# Mutations in a nanobody designed against a DUF1330 domain-containing protein

The starting design was a 120-residue nanobody (VHH) that lay across a helix and the neighbouring strands and loops of its target, a DUF1330 domain-containing protein. All structures were computed, and all outcomes were predicted from them rather than measured.

Target: MNGNKTFLIVNAVPNMDDMASFQSYLSQIVGIFKQYGGSDFQRFKTVEQIMGQGGIKASAIVEFPNTDAIHQMYASEEFNALNDLRKKAYKQEVDLMICEAL

Starting design: QVQLVESGGGMVQPGGSLRLSCAASGFTFGDHIDSWVRRAPGKGPEWVSVIDSAFDSTSYADSVEGRFTISRDNAKNTLYLQMNSLKPEDTALYYCARLVFDSDEALIYWGQGTQVTVSS

Co-folded model of the target and the binder:
Amino acid sequence: MNGNKTFLIVNAVPNMDDMASFQSYLSQIVGIFKQYGGSDFQRFKTVEQIMGQGGIKASAIVEFPNTDAIHQMYASEEFNALNDLRKKAYKQEVDLMICEAL
Amino acid sequence: QVQLVESGGGMVQPGGSLRLSCAASGFTFGDHIDSWVRRAPGKGPEWVSVIDSAFDSTSYADSVEGRFTISRDNAKNTLYLQMNSLKPEDTALYYCARLVFDSDEALIYWGQGTQVTVSS
């Protein structure tokens, strides 16, 4: 039918030297996604890089009602209160991409 | 109803060993991250060891690296912490915790804790 589904797609490199920060971040961020209409949270582990430069070890996908919901979440106090924890939880800056289903 | 039940704590002399167990029941199959967390007298919680359900990811606090080993027996749905070369500063109430991912939520569940006392 009509209408493209909206997704937040996450590509990341978890900090294996600080899994406590990683676990703490995940325990908080999924609830923030839900607060802004996120649903169907799913995590993926890279098991093998077949092509490309690689480096991404973990990915996630979350459905949102629309792009405005994701922008509101990204601008929120709740999301930004986690900025320091996010920096500890990952080896590098996390890719956050607003995507639409084709 | 989900439940985590720790066991295996007790008193031991410095240099000794203990193995903690955490039996999990009532959880649906799915993505989760398990950990051992300890609380020493007068201190806040310390994540001692973490194992992701993807099992390629284990980590340890610097204070226990090389002495403690986290493991899991999926057939028994049981998490373990092998603690060797115990020191008085390892004295604490040890909890297992499970972070469970549902489609809409990430929820952390705690056991009741098991006491470990390392003393001469």

Numbering is sequential along each chain and follows no antibody scheme. CDR1 met target Phe22, Gln23 and Arg43, while CDR2 faced target Met16, Met19, Arg43 and Lys45. CDR3 followed the target helix from Gln23 to Lys34 and ran beside target Asp40 and Phe41. Each candidate was made from, and compared with, the template, meaning the best design so far.

## 1. p.Asp102Tyr

Binder Asp102, in CDR3, only grazed target Phe41. Tyrosine was predicted to be tolerated, and the template was kept. The ring made no closer contact, suggesting that this side chain contributed little, and binder Glu105 stopped resting against target Lys34.

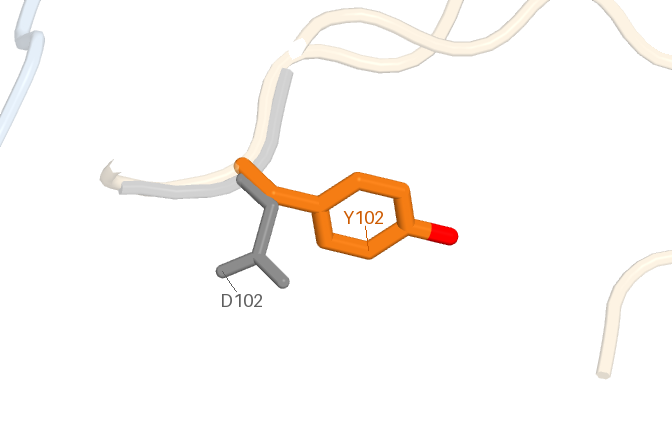
Close-up of p.Asp102Tyr, with the old side chain gray and the new one orange; target residues, blue in other close-ups, are too distant to appear. Here and below, any dashes link polar atoms that lie close in one sampled model; the text follows the consensus of the predictions, so the two can differ.

## 2. p.Glu105Asp

In CDR3, Glu105 lay against target Lys34 and formed a salt bridge with it. The aspartate candidate ranked level with the template and was not adopted. Both contacts survived, so the flexible lysine could apparently reach either acid.

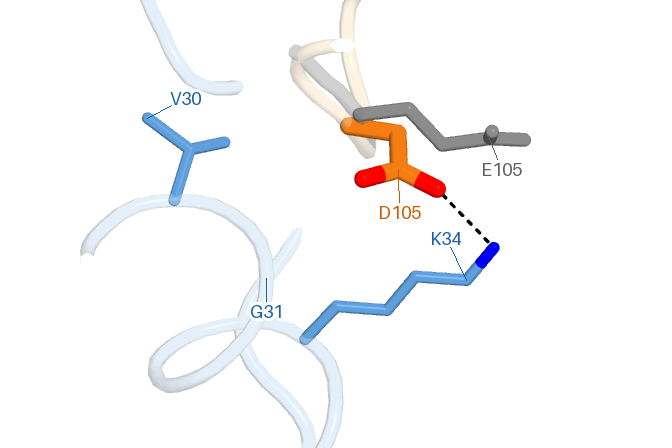
The p.Glu105Asp site with target Val30, Gly31 and Lys34.

## 3. p.Asp104Thr

CDR3 residue Asp104 touched target Lys34 and Ser39 and hydrogen-bonded to the backbone of target Asp40, close to that residue's negative charge. Threonine left the ranking essentially unchanged and was set aside. It kept only the Ser39 contact, and binder Leu99 lost target Gln23. Relief of charge repulsion may have offset these losses.

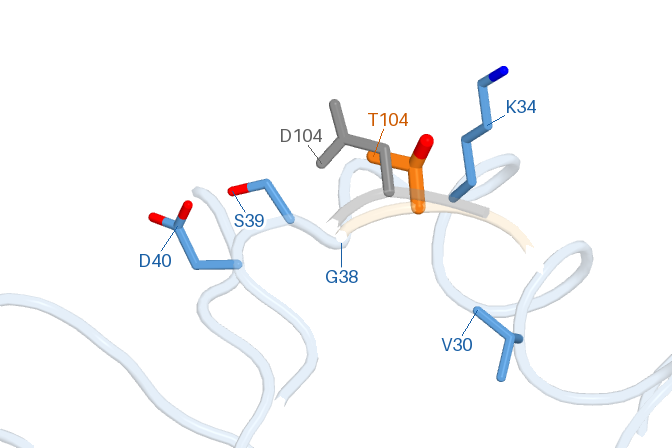
The p.Asp104Thr site with target Val30, Lys34, Gly38, Ser39 and Asp40.

## 4. p.Ala54Gln

Ala54, in CDR2, hydrogen-bonded through its backbone to target Lys45. Glutamine was predicted to be tolerated but was not retained. The bond persisted, as expected of a main-chain interaction.

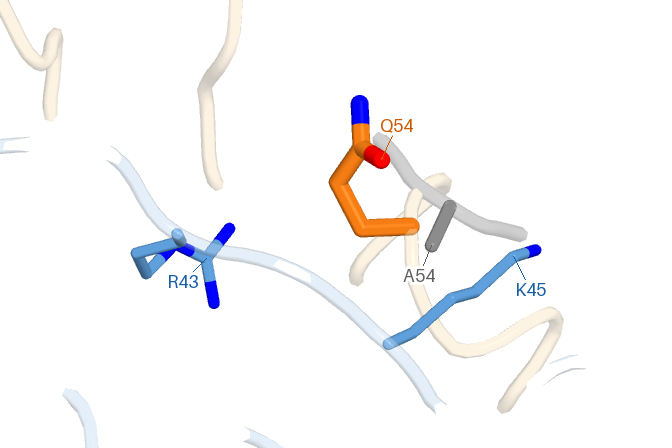
Mutation p.Ala54Gln beside target Arg43 and Lys45.

## 5. p.Phe101Thr

The ring of CDR3 residue Phe101 sat against target Leu26, Phe41 and Arg43. The threonine candidate was a poorer predicted binder and was dropped. It could not be placed reliably on the target, leaving its contacts unknown. A small polar residue probably could not replace the ring's broad nonpolar surface.

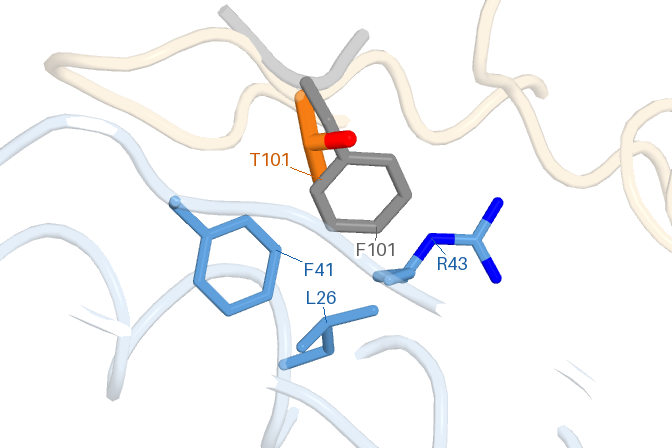
The p.Phe101Thr site with target Leu26, Phe41 and Arg43.

## 6. p.Ser103Asn

Ser103, in CDR3, made main-chain hydrogen bonds with target Asp40 and Phe41 and leaned on Asp40. With asparagine the design ranked about the same, so the template stood. The modelled pose shifted and Asn103 had no consistent partner, so its contacts did not explain the neutral result.

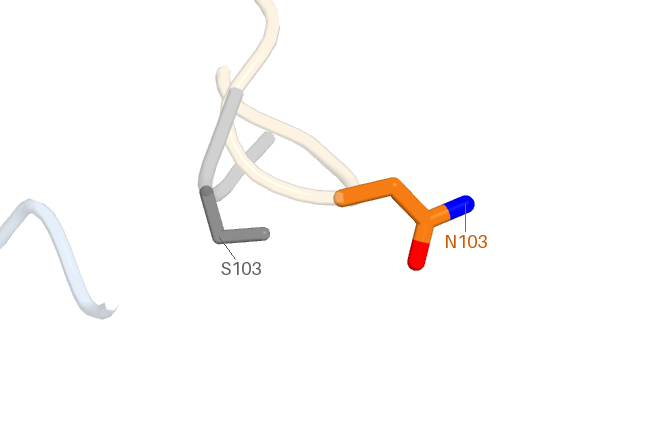
Mutation p.Ser103Asn, with the old binder overlaid on the new pose and no target residue near enough to draw.

## 7. p.Ser103Gly

The same serine, paired with the backbone of target Asp40 and Phe41, was next changed to glycine. The modelled interface improved, and this candidate became the template. Gly103 kept the backbone bonds without otherwise pressing on Asp40, and binder Ala106 gained contact with target Ser27. Glycine's conformational freedom, which serine and asparagine lack, may have let the loop settle more comfortably.

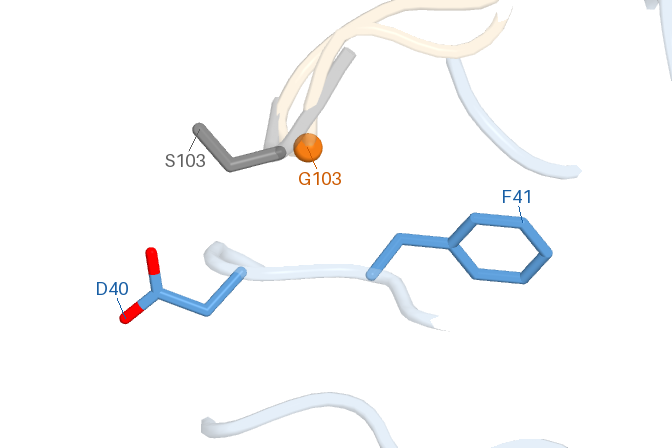
Mutation p.Ser103Gly beside target Asp40 and Phe41.

## 8. p.Ile33Met

In the new template, CDR1 residue Ile33 touched target Gln23 and Arg43. Methionine was predicted to bind about equally well and was not adopted. It traded Arg43 for target Phe22, while binder Leu99 gained target Leu26 and binder Phe55 lost target Pro14. These exchanges appeared to balance.

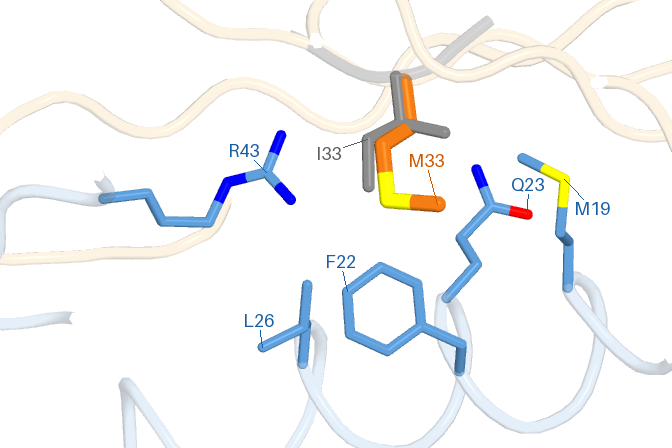
The p.Ile33Met site with target Met19, Phe22, Gln23, Leu26 and Arg43.

## 9. p.Ser59Arg

Ser59, in CDR2, rested on target Met19. The arginine candidate ranked lower and was discarded. Arg59 reached target Met16 as well as Met19, but binder Ser57 lost Met16. A long, charged side chain may have suited this nonpolar patch poorly.

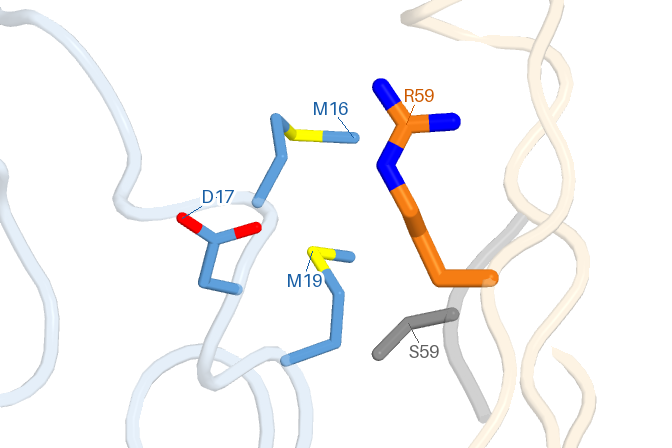
Mutation p.Ser59Arg near target Met16, Asp17 and Met19.

## 10. p.Ser57Ile

Nearby in CDR2, Ser57 contacted target Met16. Isoleucine was predicted to be tolerated, leaving the template in place. Ile57 held that contact while binder Phe55 lost its own with Met16, so the added bulk may simply have redistributed the packing.

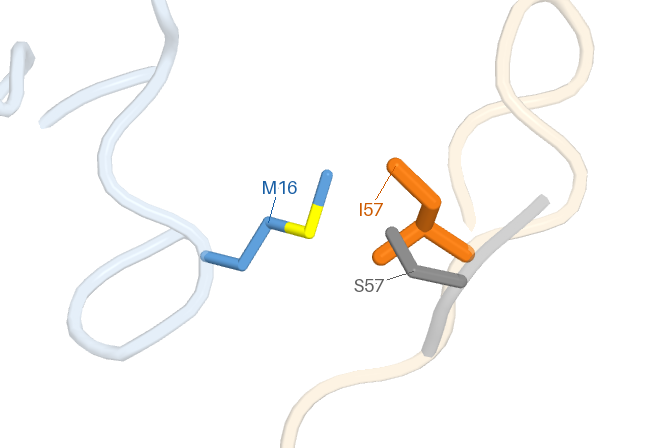
Mutation p.Ser57Ile beside target Met16.

## 11. p.Ile108Tyr

CDR3 residue Ile108 made only glancing contact with target Gln23. The tyrosine candidate was predicted to bind far more tightly and became the template, with Gly103 retained. Tyr108 hydrogen-bonded to Gln23 and lay against both it and target Ser27. A longer, polar aromatic side chain probably bridged a gap to this polar face of the helix.

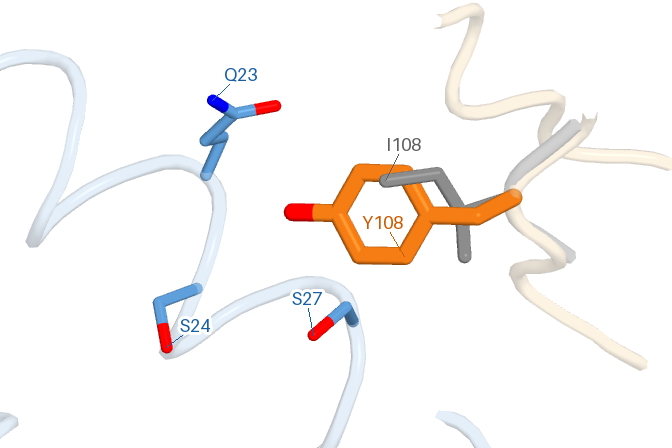
The p.Ile108Tyr site with target Gln23, Ser24 and Ser27.

## 12. p.Asp52Ile

Asp52, in CDR2, formed a salt bridge with target Arg43. With isoleucine the modelled interface deteriorated sharply, and the mutation was rejected. Ile52 touched target Met19 and Phe22, but the salt bridge disappeared. Binder Ile33 also lost Arg43, and binder Ser59 lost its hydrogen bond to the Met19 backbone. Nonpolar contact apparently could not compensate for the charge pair.

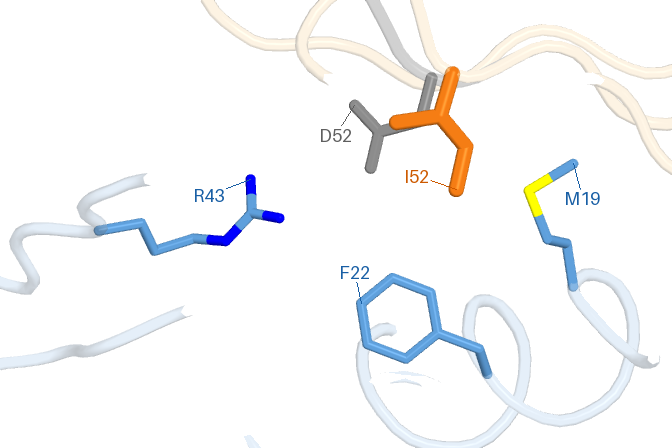
Mutation p.Asp52Ile near target Met19, Phe22 and Arg43.

## 13. p.Asp52Glu

Binder Asp52, the partner of target Arg43, was then lengthened to glutamate. This candidate was predicted to bind more weakly and was dropped, although the loss was smaller than with isoleucine. The salt bridge remained. Together, the two mutations suggested that both the charge and the short reach of aspartate mattered.

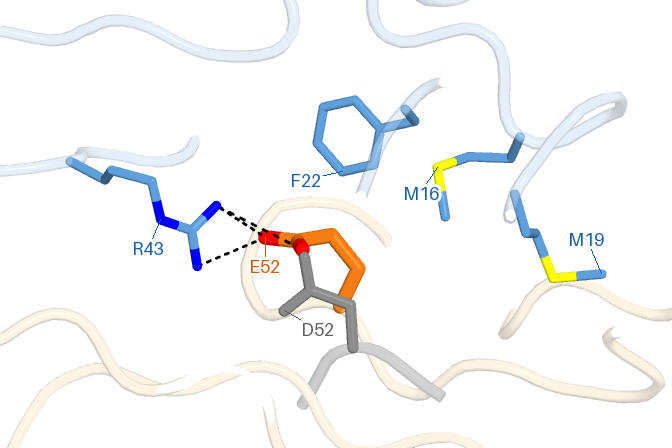
The p.Asp52Glu site with target Met16, Met19, Phe22 and Arg43.

## 14. p.Ser57Ala

This mutation removed the hydroxyl of binder Ser57, which lay against target Met16. The candidate ranked alongside the template without replacing it. Ala57 touched target Met16 and Met19, and the hydroxyl seemed dispensable.

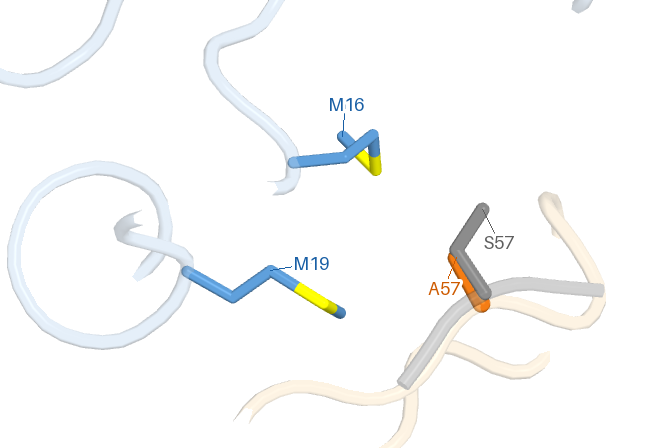
Mutation p.Ser57Ala beside target Met16 and Met19.

## 15. p.His32Tyr

His32, in CDR1, scarcely reached target Arg43. Tyrosine was predicted to be tolerated and was not carried forward. It stayed equally peripheral, which probably explained the result, although binder Ser35 lost its hydrogen bond to target Gln23.

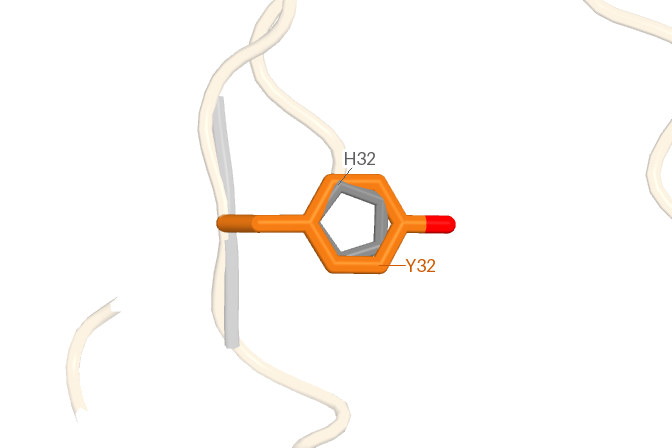
The p.His32Tyr site, with no target residue near enough to draw.

## 16. p.Tyr108His

Binder Tyr108 contacted target Gln23 and Ser27 and hydrogen-bonded to the former. Histidine ranked about the same, and tyrosine stayed. His108 kept the hydrogen bond but not the packing; binder Asp104 gained target Ser39, and binder Ser35 lost its bond to Gln23. A polar ring able to bond with Gln23 may have been what set both residues apart from isoleucine.

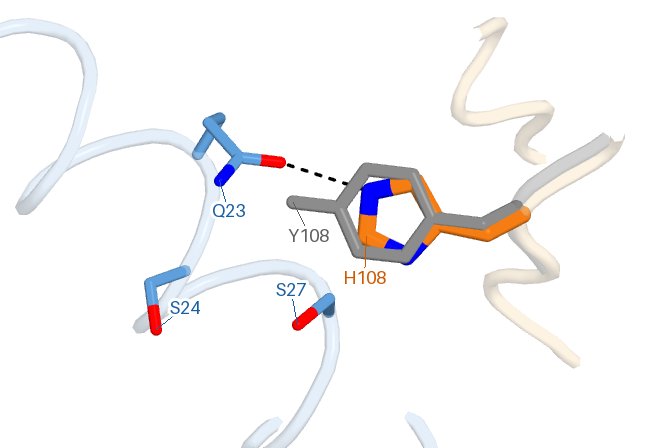
Mutation p.Tyr108His near target Gln23, Ser24 and Ser27.

## 17. p.Asp104Trp

Binder Asp104 still bonded to the backbone of target Asp40, despite their like charges. Tryptophan was predicted to be severely damaging and was rejected. It touched only target Ser39, and binder Tyr108 lost its hydrogen bond to target Gln23. Threonine had given up the Asp40 bond without penalty in an earlier template, so disturbance of CDR3 by the bulky ring was the likelier cause.

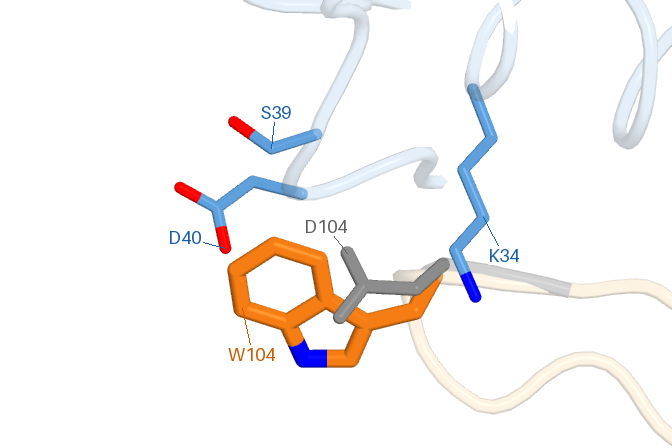
The p.Asp104Trp site with target Lys34, Ser39 and Asp40.

## 18. p.Ser57Glu

An acid replaced binder Ser57 at its contact with target Met16. Predicted binding was about the same, and the template was kept. Glu57 still touched Met16, while binder Ser35 lost its bond to target Gln23. Having accepted small, branched and charged residues, this position was probably partly exposed to solvent.

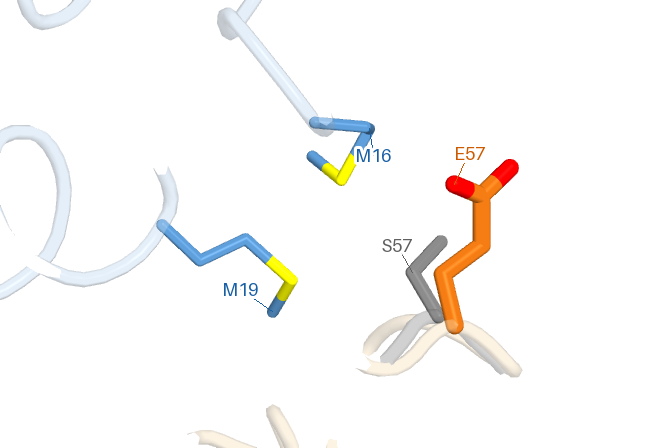
Mutation p.Ser57Glu beside target Met16 and Met19.

## 19. p.Ala106Phe

CDR3 residue Ala106 sat against target Val30. The phenylalanine candidate ranked far lower and was discarded. In a shifted pose, its ring contacted target Val30, Phe33, Lys34, Gly38, Ser39 and Phe41. Binder framework residue Trp47 moved from target Ala20 to Ser27, binder Val50 lost target Met19, and binder Ser35 lost its bond to target Gln23. Accommodating the ring apparently pulled the rest of the interface out of register.

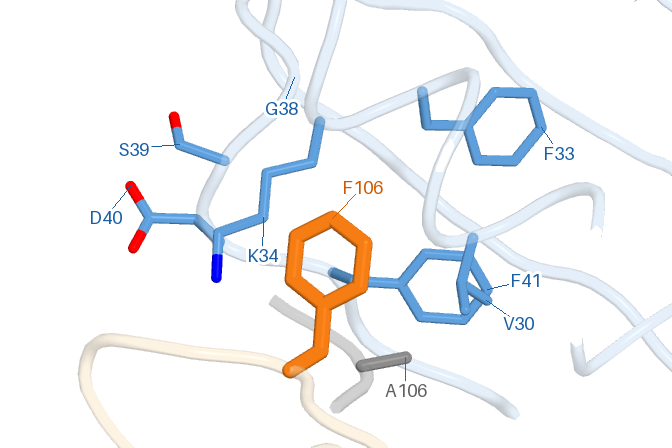
Mutation p.Ala106Phe, with the old binder overlaid on the new pose, among target Val30, Phe33, Lys34 and Gly38 to Phe41.

## The final design

The best design carried p.Ser103Gly + p.Ile108Tyr. It ranked far higher than the starting design, and its interface was modelled with confidence.

Final design: QVQLVESGGGMVQPGGSLRLSCAASGFTFGDHIDSWVRRAPGKGPEWVSVIDSAFDSTSYADSVEGRFTISRDNAKNTLYLQMNSLKPEDTALYYCARLVFDGDEALYYWGQGTQVTVSS

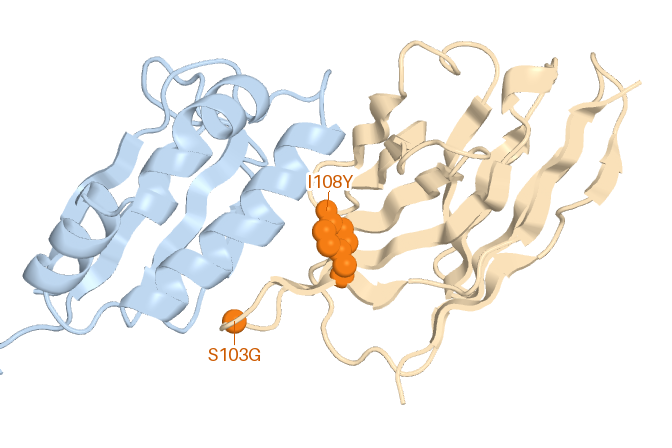
The final complex, with the target pale blue, the binder pale orange and the mutations p.Ser103Gly + p.Ile108Tyr as orange spheres.

## What the predictions favored

Around target Arg43, the predictions favored a short acid at binder position 52 and a large hydrophobic ring at 101, which also covered target Leu26, Val30 and Phe41. They preferred glycine at binder position 103, paired with the target backbone, and a hydrogen-bonding ring, tyrosine or histidine, at 108 facing target Gln23. Either acid at binder position 105 served target Lys34, while positions 32, 33, 54, 57 and 102 accepted the mutations tried without gain.

The changes to avoid in the binder were removing or lengthening the acid at 52, shrinking 101 to threonine, placing arginine at 59, and putting bulky aromatics at 104 or 106. Extra local contacts did not improve predicted binding when they came at the expense of established ones elsewhere.